The target is a FecR family protein from Flavobacterium, possibly a single domain of it, with this sequence: MKVTPELLKKYASHQCSEQEKEIVDQWLNVTNQTEDEEEIPASDFLEEKMWGTIKETIVDEPERNPNIFQKTTPWAIAASIALLIGLGIFKKSFSSANNPEKILVCQTLVREMKNITLSDGTVVHLNANSTLKIPEKFATNNRKVSLEGEAYFEVAKDSLRPFTIQTKKSETTVLGTKFNLSAYTKEPTTLTLDEGKVSFKDKKNKTKPLIVLPNEQVILDDKSLVKTTVNTKYYKGWMNNTLYFNNESFLEIANKIERIYDVTIYIKKHQLKNQFYKGEFENPEIGTLLDDLSFVLKFRYEIKGNDIIIY

The starting design is a 65-residue minibinder: MKKSKTLRVPLEIKVDGQWKDYEIIIKYESEEDAKETVKKLYEKGIISKELFELLIDIILLIFKR

Folding the sequences together gives this model.
Amino acid sequence: MKVTPELLKKYASHQCSEQEKEIVDQWLNVTNQTEDEEEIPASDFLEEKMWGTIKETIVDEPERNPNIFQKTTPWAIAASIALLIGLGIFKKSFSSANNPEKILVCQTLVREMKNITLSDGTVVHLNANSTLKIPEKFATNNRKVSLEGEAYFEVAKDSLRPFTIQTKKSETTVLGTKFNLSAYTKEPTTLTLDEGKVSFKDKKNKTKPLIVLPNEQVILDDKSLVKTTVNTKYYKGWMNNTLYFNNESFLEIANKIERIYDVTIYIKKHQLKNQFYKGEFENPEIGTLLDDLSFVLKFRYEIKGNDIIIY
Amino acid sequence: MKKSKTLRVPLEIKVDGQWKDYEIIIKYESEEDAKETVKKLYEKGIISKELFELLIDIILLIFKR
Repeated sequence: MKVTPELLKKYASHQCSEQEKEIVDQWLNVTNQTEDEEEIPASDFLEEKMWGTIKETIVDEPERNPNIFQKTTPWAIAASIALLIGLGIFKKSFSSANNPEKILVCQTLVREMKNITLSDGTVVHLNANSTLKIPEKFATNNRKVSLEGEAYFEVAKDSLRPFTIQTKKSETTVLGTKFNLSAYTKEPTTLTLDEGKVSFKDKKNKTKPLIVLPNEQVILDDKSLVKTTVNTKYYKGWMNNTLYFNNESFLEIANKIERIYDVTIYIKKHQLKNQFYKGEFENPEIGTLLDDLSFVLKFRYEIKGNDIIIY
Repeated sequence: MKKSKTLRVPLEIKVDGQWKDYEIIIKYESEEDAKETVKKLYEKGIISKELFELLIDIILLIFKR
């Protein structure tokens, strides 16, 4: 028997059978954990586990010639170790001799979108009010970029060079995936995965990146992570100039409107904050958008220069 | 030194004839902190009213034990 919202409601109202009560009791014991604050540098340990999991999903061929590895002599093992040590020294010396990597900055204005092809073949669709910082040339063992705003990534497959997207609040690591990442300052950080496998890390969380599978979405806010399944079309419709509201609160709708139209919204009607809206608009003008929202959600508004007062 | 705790709520619910995995992870220092975090998720439309009320009940159950 699975623990469902209905079962938990029965438990809270003392209506469970003995068997149901035991199932919920066991579930409650697992749900509450103490976070250990004295952790080793989690990046090294979690990164290795994360890569093992991701590689198994992305790289599945080939399984051929299994008898390559025979018993080795001790000198062959020693030579392998010396080679690995030598490569480490060589990388250190080579990196010290190199000039700093040139950083390319790609920015978009309000209502502007750009398509960017990176040196590894990765395609980035950059939404409005966004900034992507990329090295002119990726390193030999990784591909690191930073994003502020929203982009759809079609990351070229390369299991030897992980692709990492840094935002203010999160770190996303992939080997070859298609996903939307939205990281605007006033909004929760949202990753929505179409294809592949993603390791998503809250920068404040020291120990456990979250694994994201196709048709899953992660929403990172302040002190919380929420992972669930979604219809991914709602989170990439912006590439077709479609504005989606998928059962969002009016507070989040207002934040989205502020970003898209470069305005400031003041909500004077407190009841409105608890209202939700689902709908779509194709390339709307702000006046049309506000008129339609005002009709459905029953509010009035004034536009004063760059300010919108909702009452 | 304050220790923070993590509340991990794995739920399986049936939506449109399909089972949907739902995982909510909340970092908190007190019962009130946990409840405020869940309230913010609801106010932002990230979770439904029903899930909000359920999470509040779960928090109360955990702190009662």

The site has two main parts. The binder's first strand and second helix meet the target's N-terminal region, around Pro5, Leu8, Trp27 and Thr31. Its second strand pairs with the target's stretch from Lys223 to Lys227, while its first helix and the following loop lie against target Ile219, Asp221 and Val226. All structures and binding changes here come from a computational model that judges predicted interfaces, and none is measured. Each round is compared with the parent sequence, the best design up to that point.

The first round swaps binder Lys44 to His. This lysine, in the first helix, lies against target Asp221 and Glu252 and forms a salt bridge with the aspartate. The swap is predicted to be deleterious. Histidine still touches Glu252 but loses Asp221, and a new bridge from binder Lys3 to target Asp36 does not compensate. A short, mostly uncharged side chain probably suits this acidic patch less well than a long, positive one.

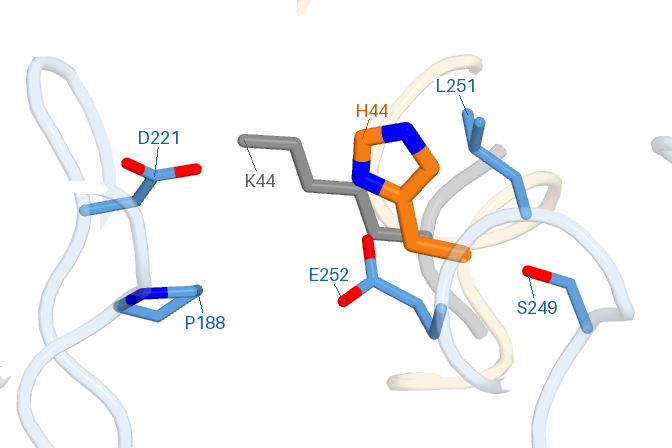
Lys44 to His near target Asp221 and Glu252, with the old side chain in gray, the new one in orange and target residues in blue. Each close-up shows one of several predicted models, with close polar atoms joined by dashes; only those that persist from model to model count as bonds in the text.

Round two combines binder Ile13 to Arg with Tyr28 to Phe. Ile13, in the first strand, has no stable contact with the target, while Tyr28, in the second, hydrogen bonds to target Asn32. The pair is predicted to be strongly deleterious. The model can no longer place the binder reliably, so there are no new contacts to read. Losing the tyrosine hydroxyl could matter, as could putting a charge in place of a hydrophobic residue, but the effects cannot be separated.

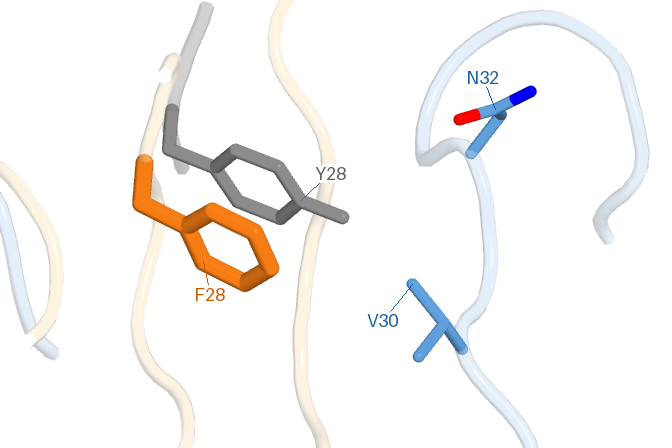
Tyr28 to Phe beside target Val30 and Asn32.

Next comes binder Glu23 to Arg, at a second-strand position whose backbone hydrogen bonds to that of target Lys227. The predicted effect is severely deleterious, and again no trustworthy binding arrangement emerges. Arginine could make the same backbone bond, so suspicion falls on its side chain, which would bring a positive charge close to the target's lysine.

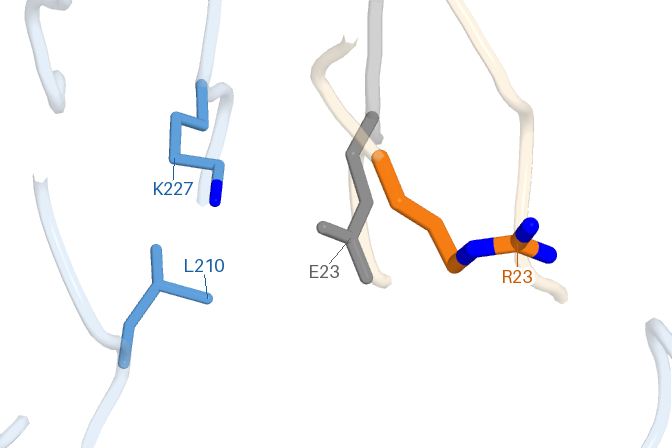
Glu23 to Arg, overlaid on the parent's pose, with target Leu210 and Lys227.

Round four swaps binder Tyr22 to Met and Arg65 to Trp. The tyrosine rests on target Val226 and Thr228. The C-terminal arginine lies against target Leu28, hydrogen bonds to Asn29, and holds Asp25 through both a salt bridge and a hydrogen bond. Together the swaps are predicted to be deleterious. Methionine only grazes target Lys227 and Thr228, tryptophan only brushes Tyr11 and Asp25, and binder Glu12 loses its bridge to target Lys2. Both positions give up close contacts, so either could be responsible.

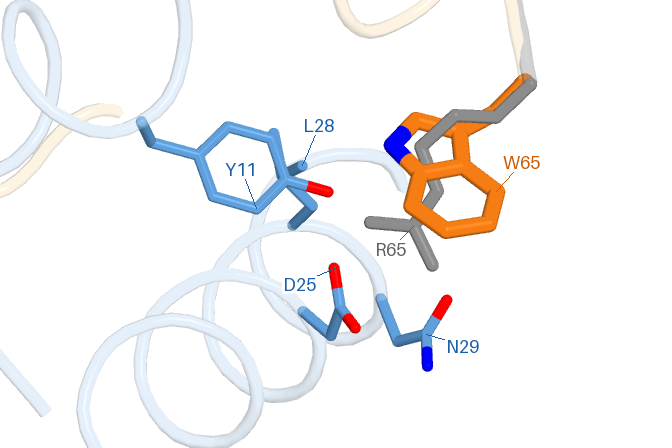
Arg65 to Trp among target Tyr11, Asp25, Leu28 and Asn29.

In round five the swap is binder Ile46 to Pro, in the loop between the helices, where isoleucine nestles against target Ile219 and Val226. The model predicts a deleterious change. Proline keeps Ile219 but misses Val226, and nearby binder Lys44 no longer packs against target Asp221. The small, rigid ring probably covers less of this hydrophobic patch and may also reshape the loop.

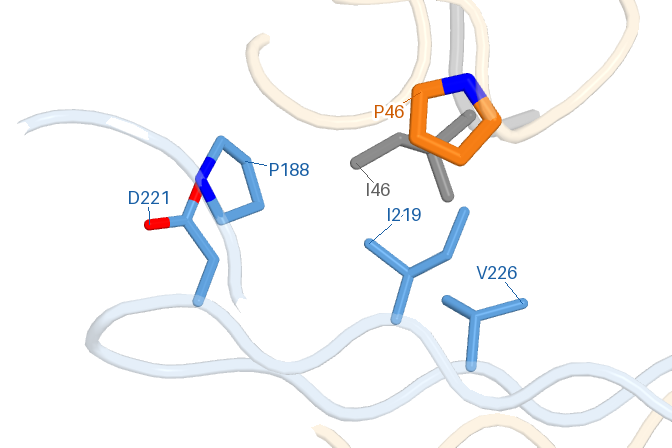
Ile46 to Pro with target Pro188, Ile219, Asp221 and Val226.

Round six tries binder Val9 to Ile in the first strand, where valine leans on target Trp27. This swap is predicted to be beneficial. Isoleucine keeps Trp27 and also reaches target Thr31, while binder Leu7 shifts from Thr31 to Asn32 and binder Arg65 loses its bridge to target Asp25. The extra carbon likely fills space beside the tryptophan while preserving the branched shape that strands favor. Ile9 joins the parent sequence.

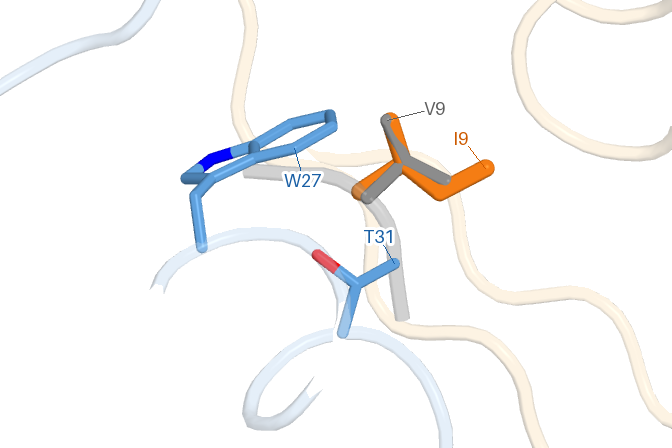
Val9 to Ile against target Trp27 and Thr31.

The seventh round takes binder Asp16 to Thr. In the parent sequence, this residue sits in the loop between the strands and forms a salt bridge with target Lys278. The result is predicted to be deleterious. Threonine finds no lasting partner, although binder Ile13 gains contact with target Pro5 and the Arg65 bridge returns. The loss of a complementary charge is the simplest explanation.

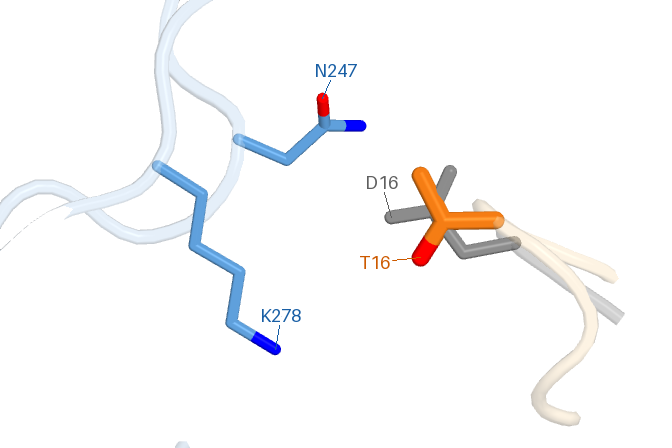
Asp16 to Thr near target Asn247 and Lys278.

Round eight pairs binder Ile25 to Leu with Ile46 to Phe. Ile25 touches target Leu210 and Leu225 and makes a backbone bond to the latter, while Ile46 now contacts target Pro188, Ile219, Asp221 and Val226. The combination is deleterious in the prediction. Leucine holds on to Leu225 but loses Leu210, and phenylalanine trades Asp221 and Val226 for Glu252. Neither swap can be blamed alone, though phenylalanine shares with proline a failure to reach Val226, which suggests that shape matters at position 46.

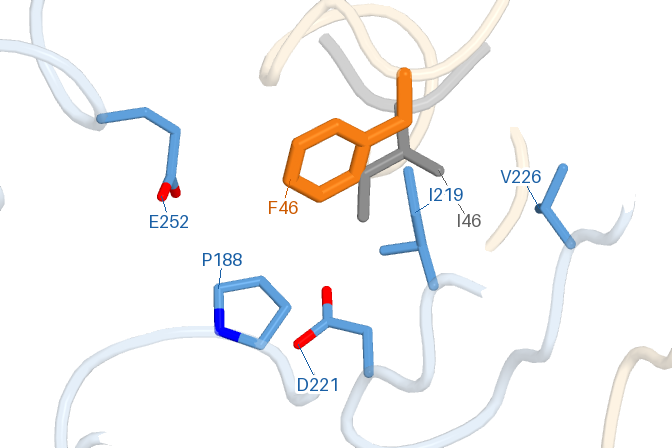
Ile46 to Phe amid target Pro188, Ile219, Asp221, Val226 and Glu252.

In round nine the edit is binder Ile26 to Val, at a second-strand position that only skims target Lys223. It is predicted to be neutral. Valine makes similarly faint contact with target Lys223 and Ser224, so the missing carbon was probably doing little at the interface. The parent sequence keeps Ile26.

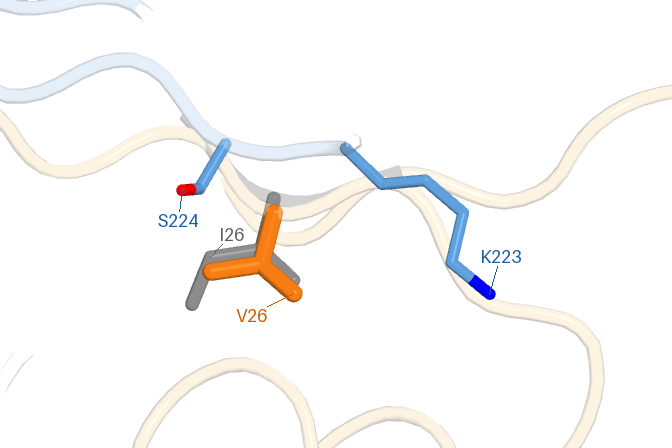
Ile26 to Val beside target Lys223 and Ser224.

Round ten swaps binder Tyr22 to Ile, replacing the ring that lies over target Val226 and Thr228. The prediction is a deleterious effect. Isoleucine touches the same residues, but binder Glu23 stops packing against target Lys227, and binder Lys44 against target Glu252. The contacts do not fully explain the result, though a broad ring may seat this strand better than an aliphatic side chain, which would also fit the methionine variant.

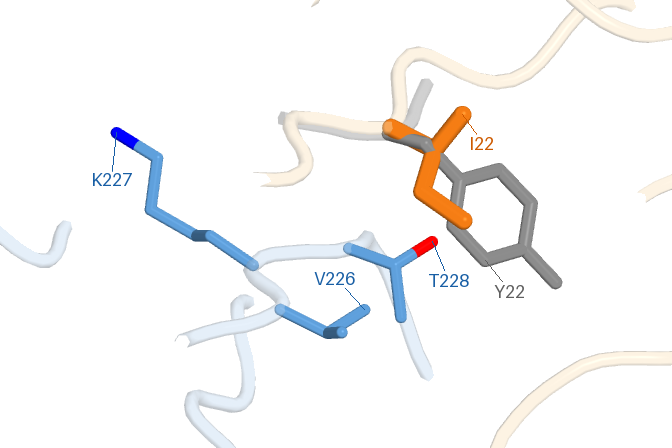
Tyr22 to Ile over target Val226, Lys227 and Thr228.

Round eleven makes two swaps in the binder's second helix, Leu54 to Phe and Lys64 to Arg. The leucine touches target Pro5, and the lysine has no consistent partner. The pair is predicted to be neutral. Phenylalanine spreads across target Val3, Thr4, Pro5 and Leu8, while arginine remains unengaged. However, binder Pro10 and Leu11 lose target Trp27, so the gains may simply be offset by losses. Neither swap is kept.

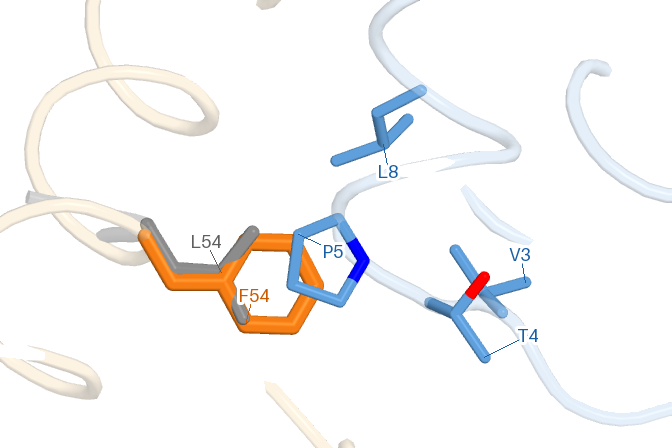
Leu54 to Phe with target Val3, Thr4, Pro5 and Leu8.

The twelfth round changes binder Glu12 to Tyr and Glu23 to Leu. In the parent sequence, Glu12 forms a salt bridge with target Lys2, and Glu23 forms one with target Lys227, alongside packing and a backbone bond. The model predicts the pair to be beneficial. Tyrosine lies against Lys2, leucine keeps both the packing and the backbone bond with Lys227, and binder Ile13 gains target Pro5.

Lysine has a long hydrocarbon stem, and covering it may be worth more than an exposed salt bridge. This reading also fits the arginine at position 23, since leucine removes a charge without introducing a repulsive one. The credit cannot be divided between the swaps, and both enter the parent sequence.

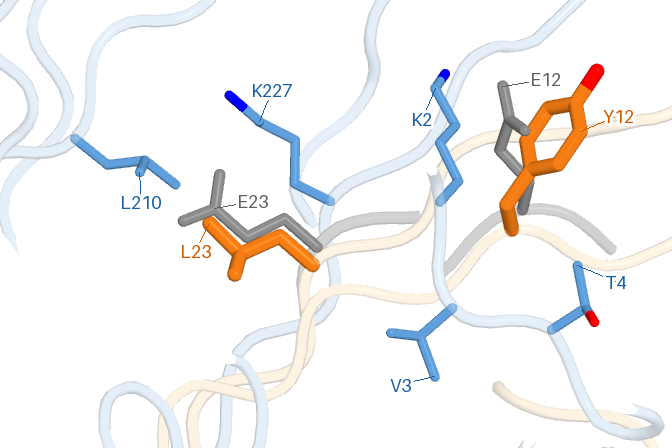
Glu12 to Tyr and Glu23 to Leu, with target Lys2 and Lys227 among the surrounding residues.

Round thirteen swaps binder Asp33 to Lys in the first helix, where the aspartate forms a salt bridge with target Lys223. A strongly deleterious effect is predicted. The new lysine has no stable target contact, and binder Ile9, Leu11 and Ile46 lose their respective contacts with target Thr31, Trp27 and Pro188. Turning attraction into repulsion probably disturbs the fit well beyond this position.

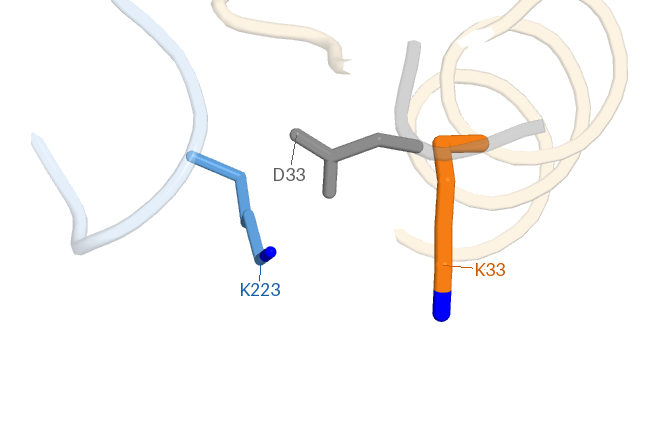
Asp33 to Lys next to target Lys223.

In round fourteen the swap is binder Leu11 to Ile, at a first-strand position resting on target Trp27. The predicted outcome is neutral. Isoleucine contacts target Val3 and Thr4 instead, apparently exchanging one patch for another of similar worth. Leu11 stays.

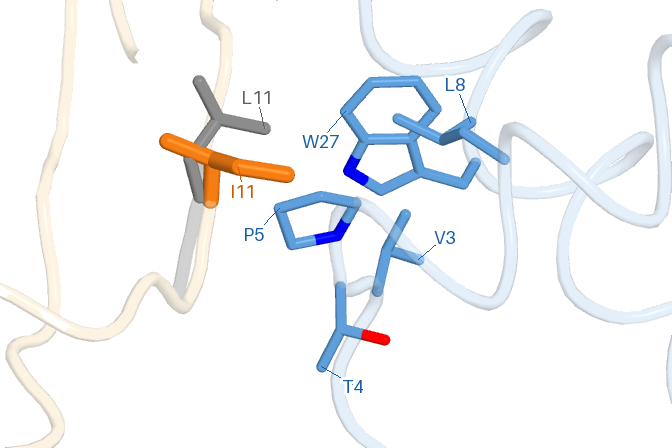
Leu11 to Ile with target Val3, Thr4 and Trp27.

Round fifteen takes binder Tyr42 to Phe in the first helix, where the ring meets target Phe276. This too is predicted to be neutral. Phenylalanine settles against target Asn274 instead, suggesting that neither the hydroxyl nor the exact ring partner is crucial. The parent sequence retains tyrosine.

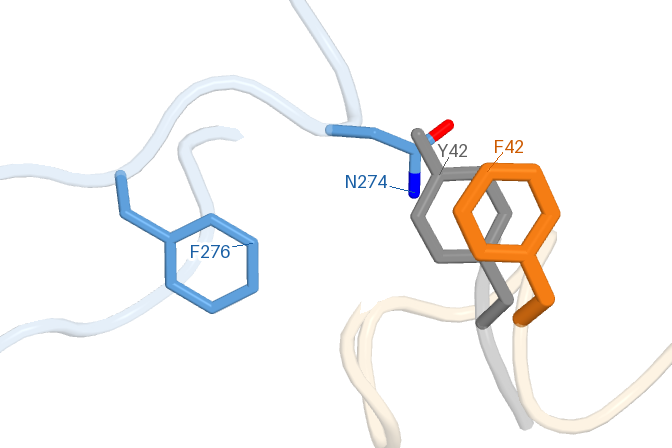
Tyr42 to Phe near target Asn274 and Phe276.

Round sixteen tries binder Ile9 to Leu, replacing the side chain that spans target Trp27 and Thr31. The model predicts a neutral effect. Leucine covers the same residues, and added contacts from binder Tyr12 and Leu23 bring no clear gain. Since valine reaches only Trp27, size seems to matter more here than branching. Ile9 remains.

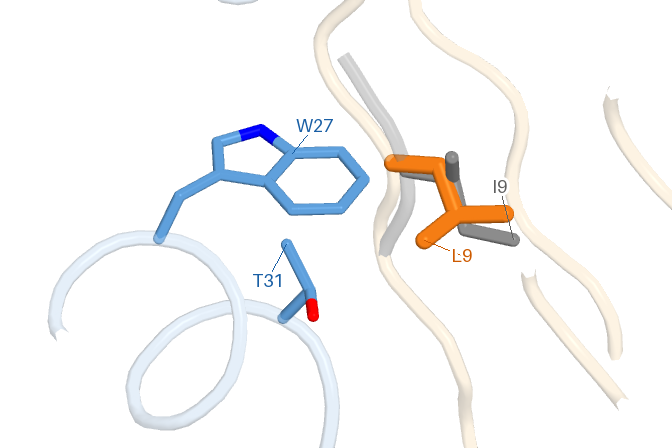
Ile9 to Leu against target Trp27 and Thr31.

The best design overall carries Val9 to Ile, Glu12 to Tyr and Glu23 to Leu. It is predicted to bind far better than the starting design, with a confidently modelled interface: MKKSKTLRIPLYIKVDGQWKDYLIIIKYESEEDAKETVKKLYEKGIISKELFELLIDIILLIFKR

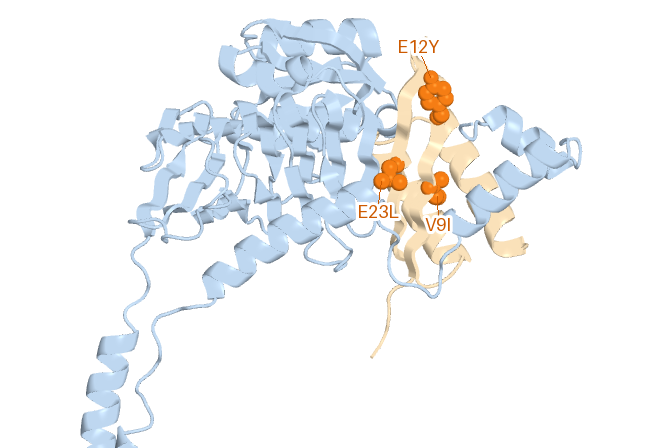
The whole final complex, with the target in pale blue, the binder in pale orange and the side chains that differ from the start as orange spheres.

For this target, the predictions favor a binder that keeps its backbone paired with target Lys223, Leu225 and Lys227 and surrounds that pairing with well-fitted hydrophobic side chains. They favor isoleucine or leucine at binder position 9 to span target Trp27 and Thr31, tyrosine at 22 over target Val226 and Thr228, and isoleucine at 46 against target Ile219 and Val226. Tyrosine at 12 and leucine at 23, tested only together, suit target Lys2 and Lys227.

Elsewhere the predictions favor complementary charge, with binder Asp33 facing target Lys223, binder Lys44 facing target Asp221, and aspartate retained at binder position 16. Binder positions 11, 26 and 42 tolerate the conservative swaps tried. Binder Ile13, Ile25, Tyr28 and Arg65 were changed only in deleterious pairs, so keeping them is prudent, though their individual worth is unknown. The clearest things to avoid are a positive charge at binder position 23 or 33, where it faces a target lysine, and swaps that pull the binder away from target Val226.